Target, a tail protein: MAQIGNFGSMITFEVSANRMLPLTDMKRTVSGRWKKHNIIGSSPRSEFQGADTDETTVTIILSAEHGIRPRQMIERLEAAAKSGLVDYLVIGGRRIGNSKVYISSMSEEWDCIWNRGELVKATINITFSEYT

Starting binder, a 72-residue minibinder: SEELFKTLMKAALDMIEELREMYGVEPVILKVEPDEEERALYVTVQVGDRLFNMRATRLGDDVRIRIKMELN

The two are predicted to dock like this:
Amino acid sequence: MAQIGNFGSMITFEVSANRMLPLTDMKRTVSGRWKKHNIIGSSPRSEFQGADTDETTVTIILSAEHGIRPRQMIERLEAAAKSGLVDYLVIGGRRIGNSKVYISSMSEEWDCIWNRGELVKATINITFSEYT
Amino acid sequence: SEELFKTLMKAALDMIEELREMYGVEPVILKVEPDEEERALYVTVQVGDRLFNMRATRLGDDVRIRIKMELN
């Protein structure tokens, strides 16, 4: 199986059970900024204000059944998020957008079978925001 | 039942201790809500700048804990 992406040199995405961070989904938001001018008694007028900053959200599923250590991987991801790293996001061999990005938010959902005190599966959502 | 929620609470407290060890910060329990109809225990815990929403349920002899955390 091959690498399908990375965030700088700190995070590598791939599809195999052997990879550190298996990527399962990606969502990207691209938009322009618009201003509405409301006029009493008539339709609003719209004025283009320029491009807005891009955001990309990726979903990573960490599962112990795939030979991954979810707790160790979560610690690494959280450290990257809190480091302030700014770098390129690459998916499918292509740079996402034209600018470097940073991790602007992260959310996690953990699923545990508690009898052994083990984190069996985690779903991580990471939002990358355009650095300007 | 009271025995169910004692079991669920024990599991939740054990998980909270794991969070203490993982992050090195004293957890603060903000809310504990048993739900008899769902047979679930909801626990909200603050660990530093992380907010954890936990749902503990019993399935046979196991206790399943689902946890949501946001880091901004």
């Amino acid at each position: 199986m091959a690498q399908i992406g990375n965030f700088g040199s700190m995070i590598t995405f791939e599809v195999s059970a052997n990879r550190m961070l298996p990527l399962t989904d990606m969502k990207r938001t691209v938009s322009g900024r618009w201003k509405k001018h409301n006029i009493i008694g008539s339709s609003p007028r719209s004025e283009f204000q320029g491009a807005d900053t891009d955001e990309t959200t990726v979903t990573i599923i960490l599962s112990a059944e795939h030979g991954i250590r979810p707790r160790q991987m979560i610690e690494r991801l959280e450290a990257a998020a809190k480091s302030g790293l700014v770098d390129y996001l690459v998916i499918g061999g292509r740079r996402i957008g034209n600018s470097k990005v940073y991790i602007s938010s992260m959310s996690e959902e953990w699923d545990c079978i508690w009898n052994r005190g083990e984190l069996v599966k985690a779903t991580i959502n990471i939002t990358f925001s355009e650095y300007t | 039942s009271e025995e169910l929620f004692k079991t669920l609470m024990k599991a939740a407290l054990d998980m909270i201790e794991e969070l203490r060890e993982m992050y090195g910060v004293e957890p603060v329990i903000l809310k504990v809500e048993p739900d008899e109809e769902e047979r679930a225990l909801y626990v909200t815990v603050q660990v530093g700048d992380r907010l954890f929403n936990m749902r503990a349920t019993r399935l046979g002899d196991d206790v399943r804990i689902r946890i949501k955390m946001e880091l901004n």

The site is a target strand running from Met106 to Trp114, with a neighbouring helix bearing Arg71, Glu75, Glu78 and Lys82. The binder's fourth strand pairs with that strand through backbone hydrogen bonds, while its first helix covers the target's Trp110 and Trp114. Structures and binding outcomes alike are computed here, not measured.

The first round makes L19V and E70K. Binder Leu19, in the helix, rests on target Trp110, and Glu70, in the pairing strand, grazes target Met106 and Ser107. Swap these in and the binder is predicted to end up stronger. Val19 hardly reaches Trp110, but binder Tyr23 now leans on it, and Lys70 settles against Ser107. Either new contact may help, and both swaps enter the running best.

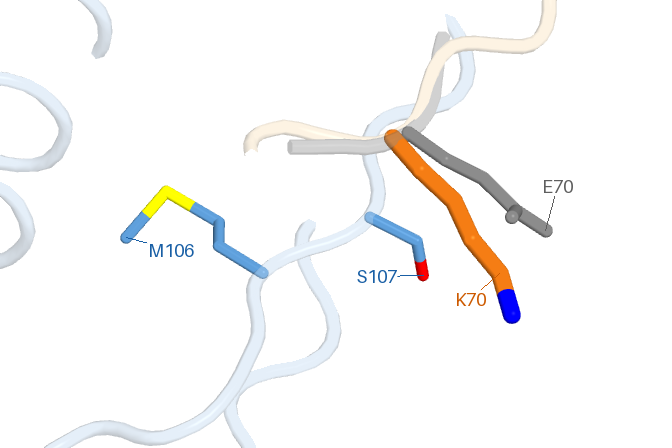
E70K beside target Met106 and Ser107, with the old side chain gray, the new one orange and target residues blue. Each close-up shows one of several predicted models, with close polar atoms joined by dashes; the text follows the consensus of the predictions, so the two can differ.

Next come M69Q and L71E. Binder Met69 pairs with and packs against target Glu108, while Leu71 pairs with target Met106 and lies on Glu78 and Lys82. Computed for these swaps: much weaker binding, with no reliable pose. Both put polar groups where hydrophobic ones packed, and Glu71 might be repelled by Glu78. The running best stays.

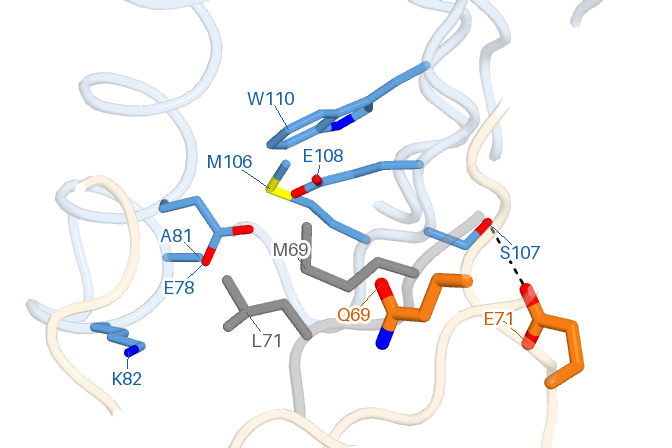
M69Q and L71E near target Glu78, Lys82, Met106 and Glu108.

D62V and I65V alter the strand's other end. Binder Asp62 touches target Ile113 and hydrogen-bonds to Asn115; Ile65 pairs with target Cys112 and packs against Trp114. This variant is predicted to be a far weaker binder than the running best, and its placement is uncertain. Valine has no side-chain hydrogen bond to offer at 62 and less bulk at 65, and either loss could matter.

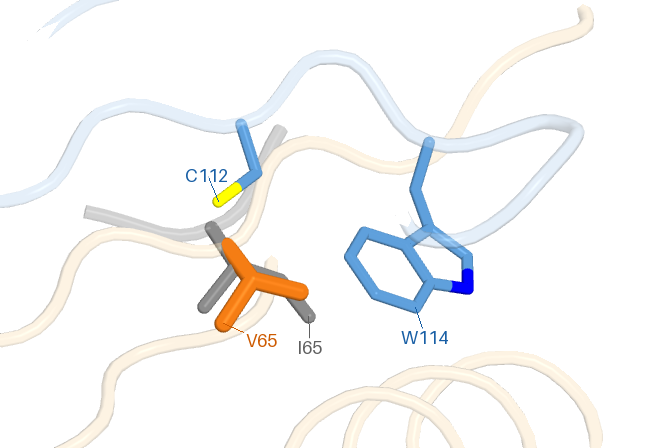
I65V beside target Cys112 and Trp114.

The fourth round combines M22D, R50S and M69Q. Binder Met22 nestles among target Arg71, Glu75 and Trp110, Arg50 forms a salt bridge with target Glu78, and Met69 lies on target Glu108. Should these be adopted, the target is expected to be held much more weakly. No dependable pose emerges, plausibly because hydrophobic packing and a salt bridge are given up together.

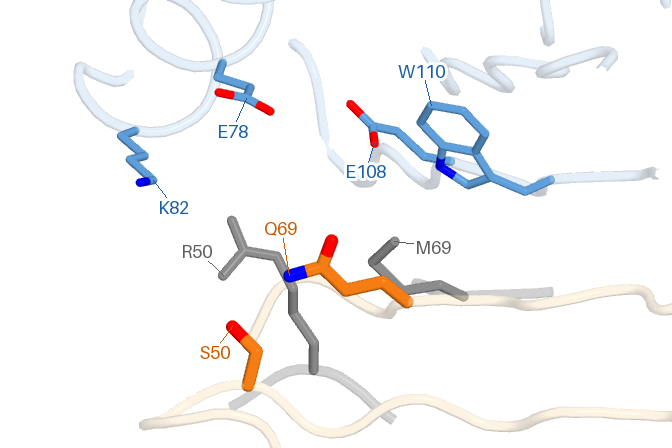
M69Q and R50S near target Glu78, Lys82, Glu108 and Trp110.

M15F, I67V and K70E follow. Binder Met15 spans target Trp110, Cys112 and Trp114, Ile67 pairs with and packs against Trp110, and Lys70 touches target Ser107. Swap in all three and the modelled binder ends up weaker than the running best. Val67 and Glu70 keep the same partners, but Phe15 loses Trp114. That is a possible cause, as are the smaller side chain at 67 and the charge reversal at 70.

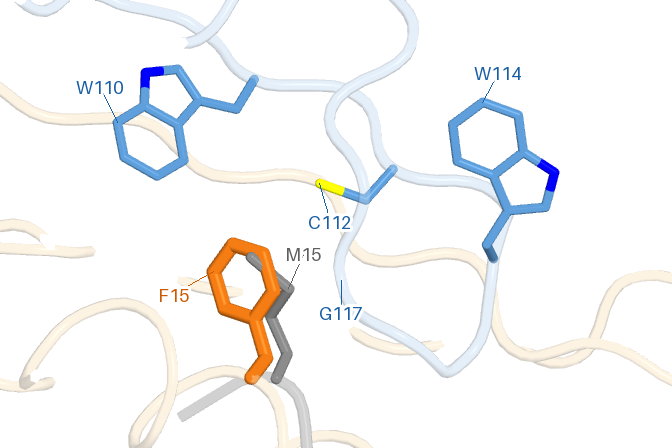
M15F among target Trp110, Cys112 and Trp114.

The sixth round brings L59T, D62E and I67M. Binder Leu59 skims target Ile113, Asp62 hydrogen-bonds to target Asn115, and Ile67 sits on target Trp110. Computed for this set: far weaker binding, without a trustworthy pose. The longer glutamate may miss Asn115, but the three effects cannot be separated.

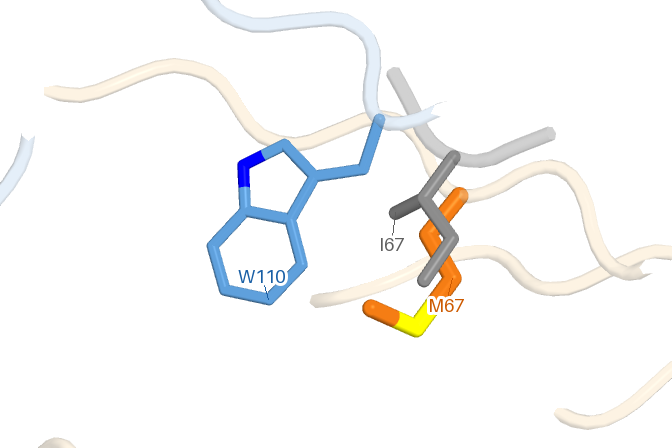
I67M beside target Trp110.

Then come M15E, R64Q and I65S. Binder Met15 and Ile65 both contact target Trp114, and Arg64 bridges to target Asp111 while resting on Ile113. The resulting variant is predicted to bind far more weakly than the running best, and cannot be placed reliably. Glutamine gives up the salt bridge and serine most of the bulk at 65, either of which could loosen the strand.

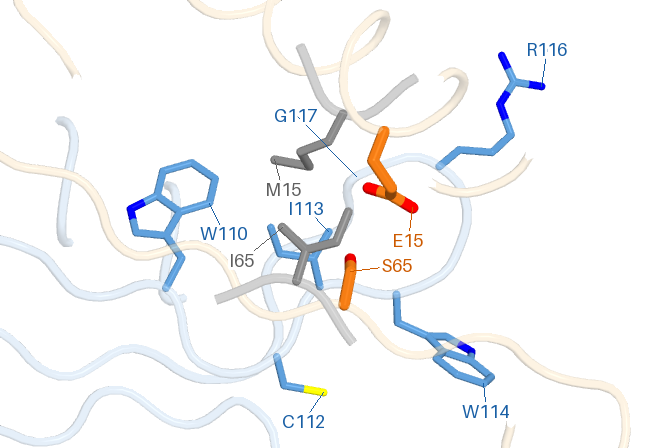
M15E and I65S near target Trp110, Cys112 and Trp114.

The eighth round tries D61N, R64W and M69N. Binder Asp61, in a loop, brushes target Asn115, Arg64 bridges to target Asp111, and Met69 packs against target Glu108. Should these be adopted, the predicted hold on the target will be much weaker. The pose is unresolved; likely costs are the lost positive charge at 64 and a short, polar side chain at 69.

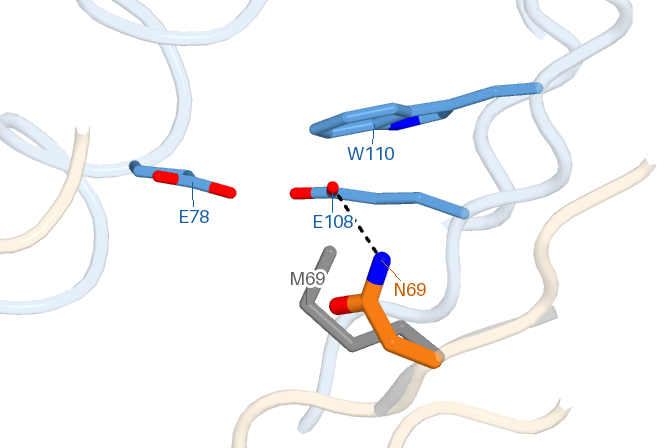
M69N near target Glu78, Glu108 and Trp110.

M22V and L71I both keep hydrophobic character. Binder Met22 lies among target Arg71, Glu75 and Trp110, and Leu71 against target Glu78 and Lys82. Swap them in and the binder is expected to end up far weaker than the running best, with no clear pose. Both replacements branch close to the backbone, so shape may matter as well as hydrophobicity.

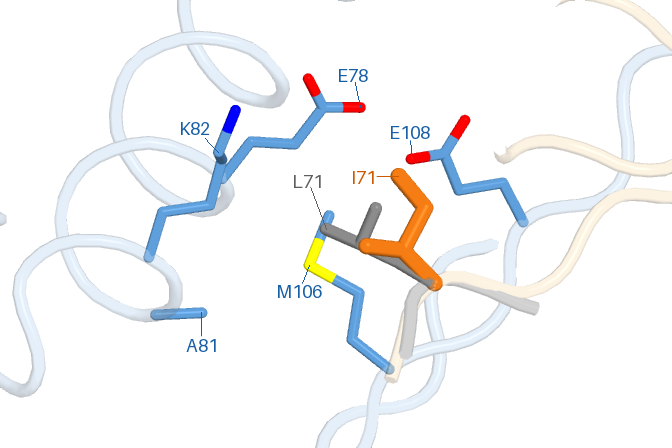
L71I near target Glu78, Lys82 and Met106.

The tenth round pairs A11Y with M22L, both in the helix. Binder Ala11 touches target Trp114, and Met22 reaches target Arg71, Glu75 and Trp110. Computed for the pair: weaker binding than the running best, with the placement in doubt. Tyrosine may crowd Trp114, or leucine may lack methionine's flexible reach.

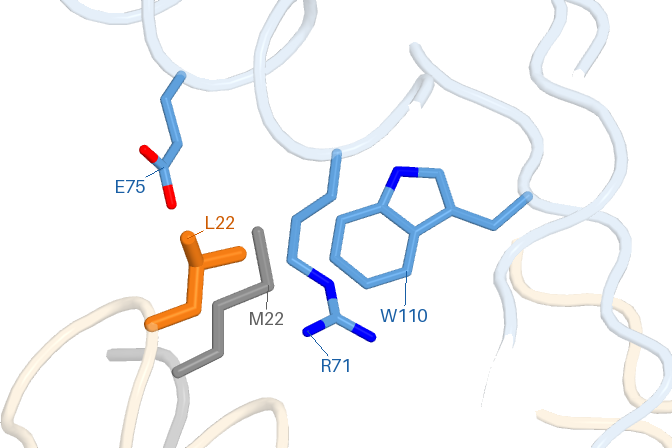
M22L near target Arg71, Glu75 and Trp110.

A11I and M69G change binder Ala11, against target Trp114, and Met69, against target Glu108. This variant is modelled as a much weaker binder than the running best, and no firm pose is found. Glycine removes side-chain packing and tends to destabilize strands, while isoleucine may be too large at 11.

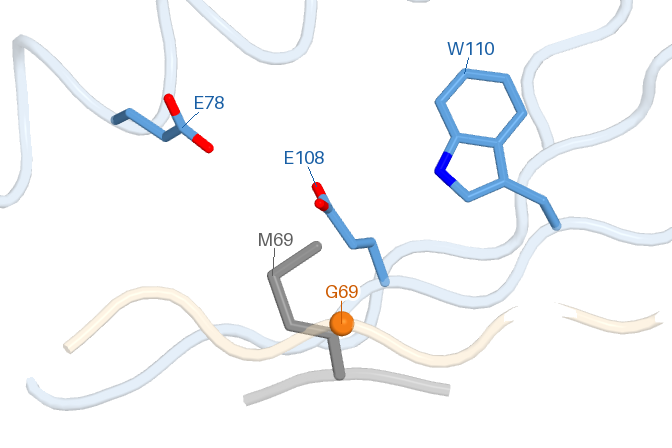
M69G near target Glu78, Glu108 and Trp110.

The twelfth round makes R50M, I65Y and K68E. Binder Arg50 bridges to target Glu78, Ile65 packs against target Trp114, and Lys68 lies along target Glu109. Should these be adopted, the target is predicted to be held far more weakly, in no well-defined pose. Removing positive charges beside acidic residues probably hurts, and tyrosine may not fit at 65.

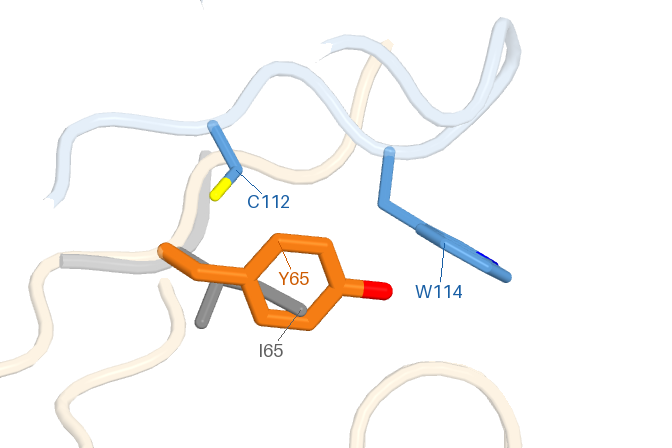
I65Y, laid onto the earlier design's pose, beside target Cys112 and Trp114.

M15E, R58K and I67M come next. Binder Met15 covers target Trp110, Cys112 and Trp114, Arg58 has no lasting target contact, and Ile67 sits on Trp110. Swap in these three and the binder is predicted to end up much stronger. Glu15 forms a salt bridge with target Arg71 while still touching Trp114, Met67 keeps its pairing and packing with Trp110, and binder Met22 gains target Ile74. Lys58 stays clear of the target.

The salt bridge is an attractive explanation, though it is not isolated. M15E and I67M each appeared in a losing round, which suggests that their companions caused those losses. All three swaps join the running best.

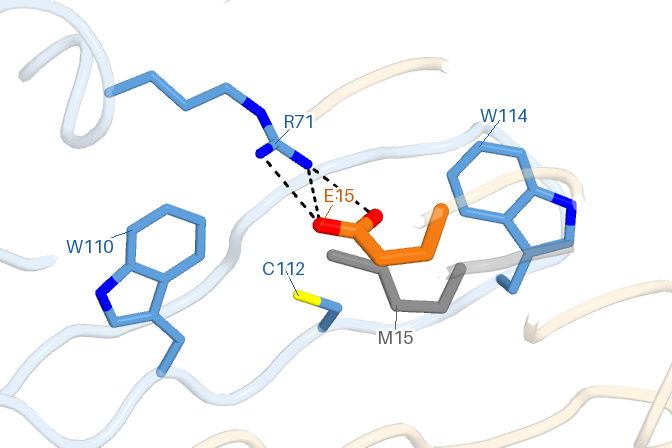
M15E among target Arg71, Trp110, Cys112 and Trp114.

The fourteenth round tests Y23N, L59A and R66K. Binder Tyr23 hydrogen-bonds to target Glu78 and leans on Trp110, Leu59 skims target Ile113, and Arg66 bridges to target Glu109. Computed for these swaps: much weaker binding than the running best, with an unreliable pose. Lysine preserves the charge, so losing tyrosine's ring and reach seems the likelier cost.

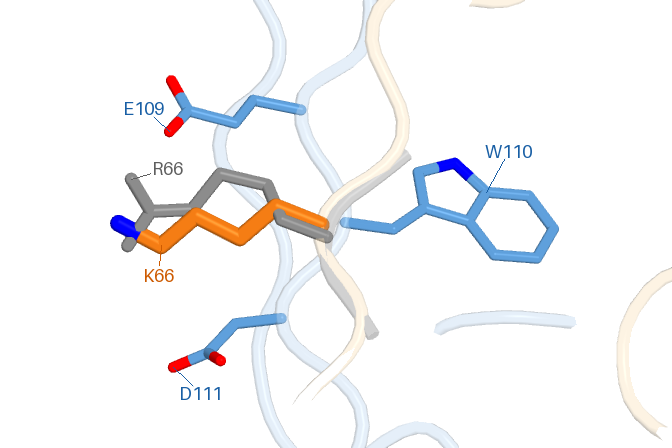
R66K near target Glu109, Trp110 and Asp111.

E2Y, T7R and V19L all fall in the helix. Binder Glu2 and Thr7 have no persistent target contact, and Val19 only grazes target Trp110. This variant is predicted to be a stronger binder than the running best. Tyr2 and Arg7 make no steady contact either, the restored Leu19 just brushes target Arg71, and binder Tyr23 leaves Trp110. The contacts do not explain the gain. All three swaps are carried forward.

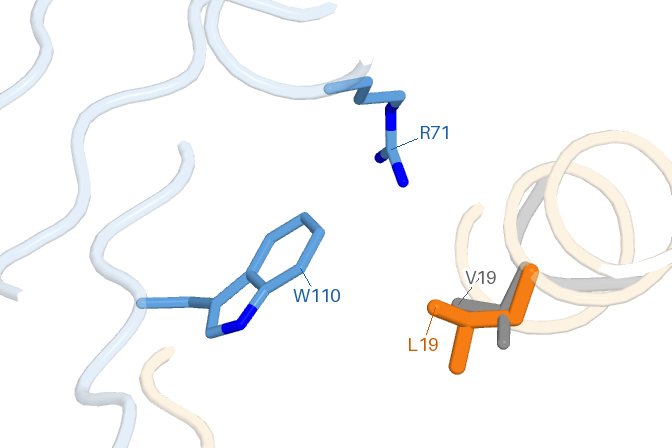
V19L near target Arg71 and Trp110.

The sixteenth round combines R50F, V63L and R64P. Binder Arg50 and Arg64 bridge to target Glu78 and Asp111, respectively, and Val63 pairs with target Trp114. Should these be adopted, the expected hold on the target will be far weaker than the running best's, with no convincing pose. Neither salt bridge can survive, and proline probably distorts the pairing strand.

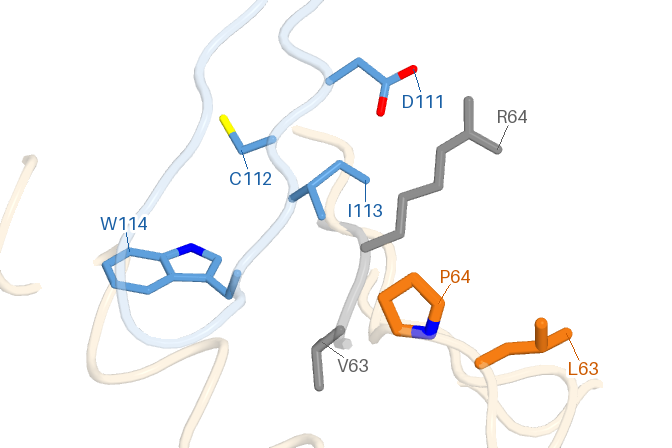
R64P and V63L, laid onto the earlier design's pose, near target Asp111, Cys112, Ile113 and Trp114.

E15S and M22L return to the helix. Binder Glu15 bridges to target Arg71 and hydrogen-bonds to Trp114, though it sits near the like-charged Glu118. Met22 contacts target Arg71, Ile74, Glu75 and Trp110. Swap in this pair and the modelled binder ends up much weaker, its position unsettled. Serine cannot make the salt bridge, and leucine may fit poorly at 22. The running best stays.

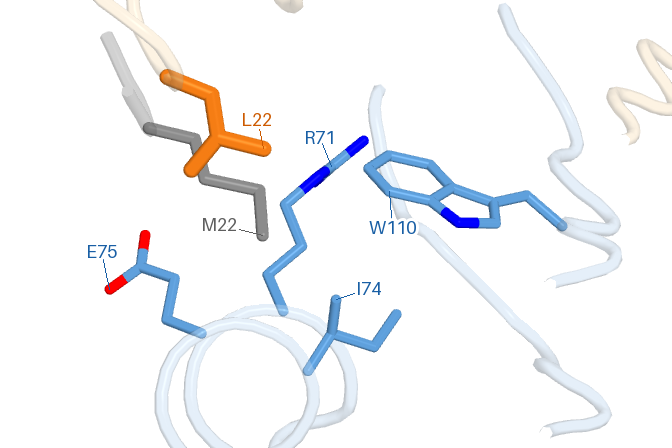
M22L among target Arg71, Ile74, Glu75 and Trp110.

The overall best comes from the fifteenth round and differs from the start by E2Y, T7R, M15E, R58K, I67M and E70K. It is predicted to bind far more strongly than the start, with a confidently modelled interface.

Final binder: SYELFKRLMKAALDEIEELREMYGVEPVILKVEPDEEERALYVTVQVGDRLFNMRATKLGDDVRIRMKMKLN

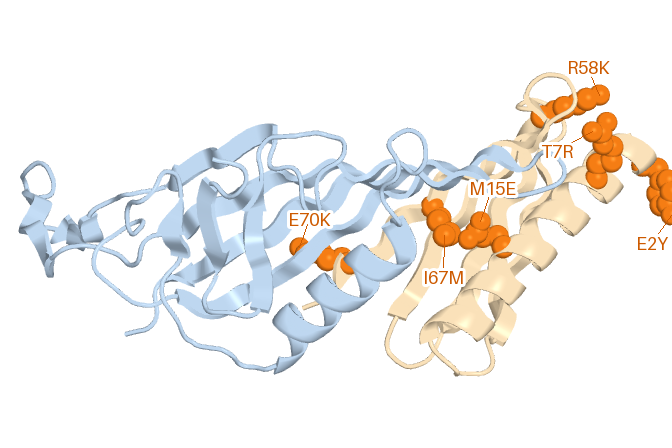
The whole final complex, target pale blue and binder pale orange, with side chains that differ from the start as orange spheres.

The predictions favor a binder strand whose residues 63, 65, 67, 69 and 71 pair with target Trp114, Cys112, Trp110, Glu108 and Met106. Hydrophobic side chains suit these positions, notably Ile65, Met69 and Leu71, with methionine or isoleucine at 67. In the binder's helix, they favor a small residue at 11 and glutamate at 15 against target Trp114, the latter also reaching Arg71, along with flexible Met22 over target Trp110 and Tyr23 bonding to target Glu78.

Around this core, the favored designs match charges: binder Arg50 with target Glu78, Arg64 with Asp111, and Asp49 with Lys82. They also keep binder Asp62 beside target Asn115. The predictions argue against polar replacements at 65, 69 or 71, glycine or proline in the pairing strand, loss of those arginines, and even conservative changes to Met22. Every round changed several residues, so these preferences remain inferences from combined swaps.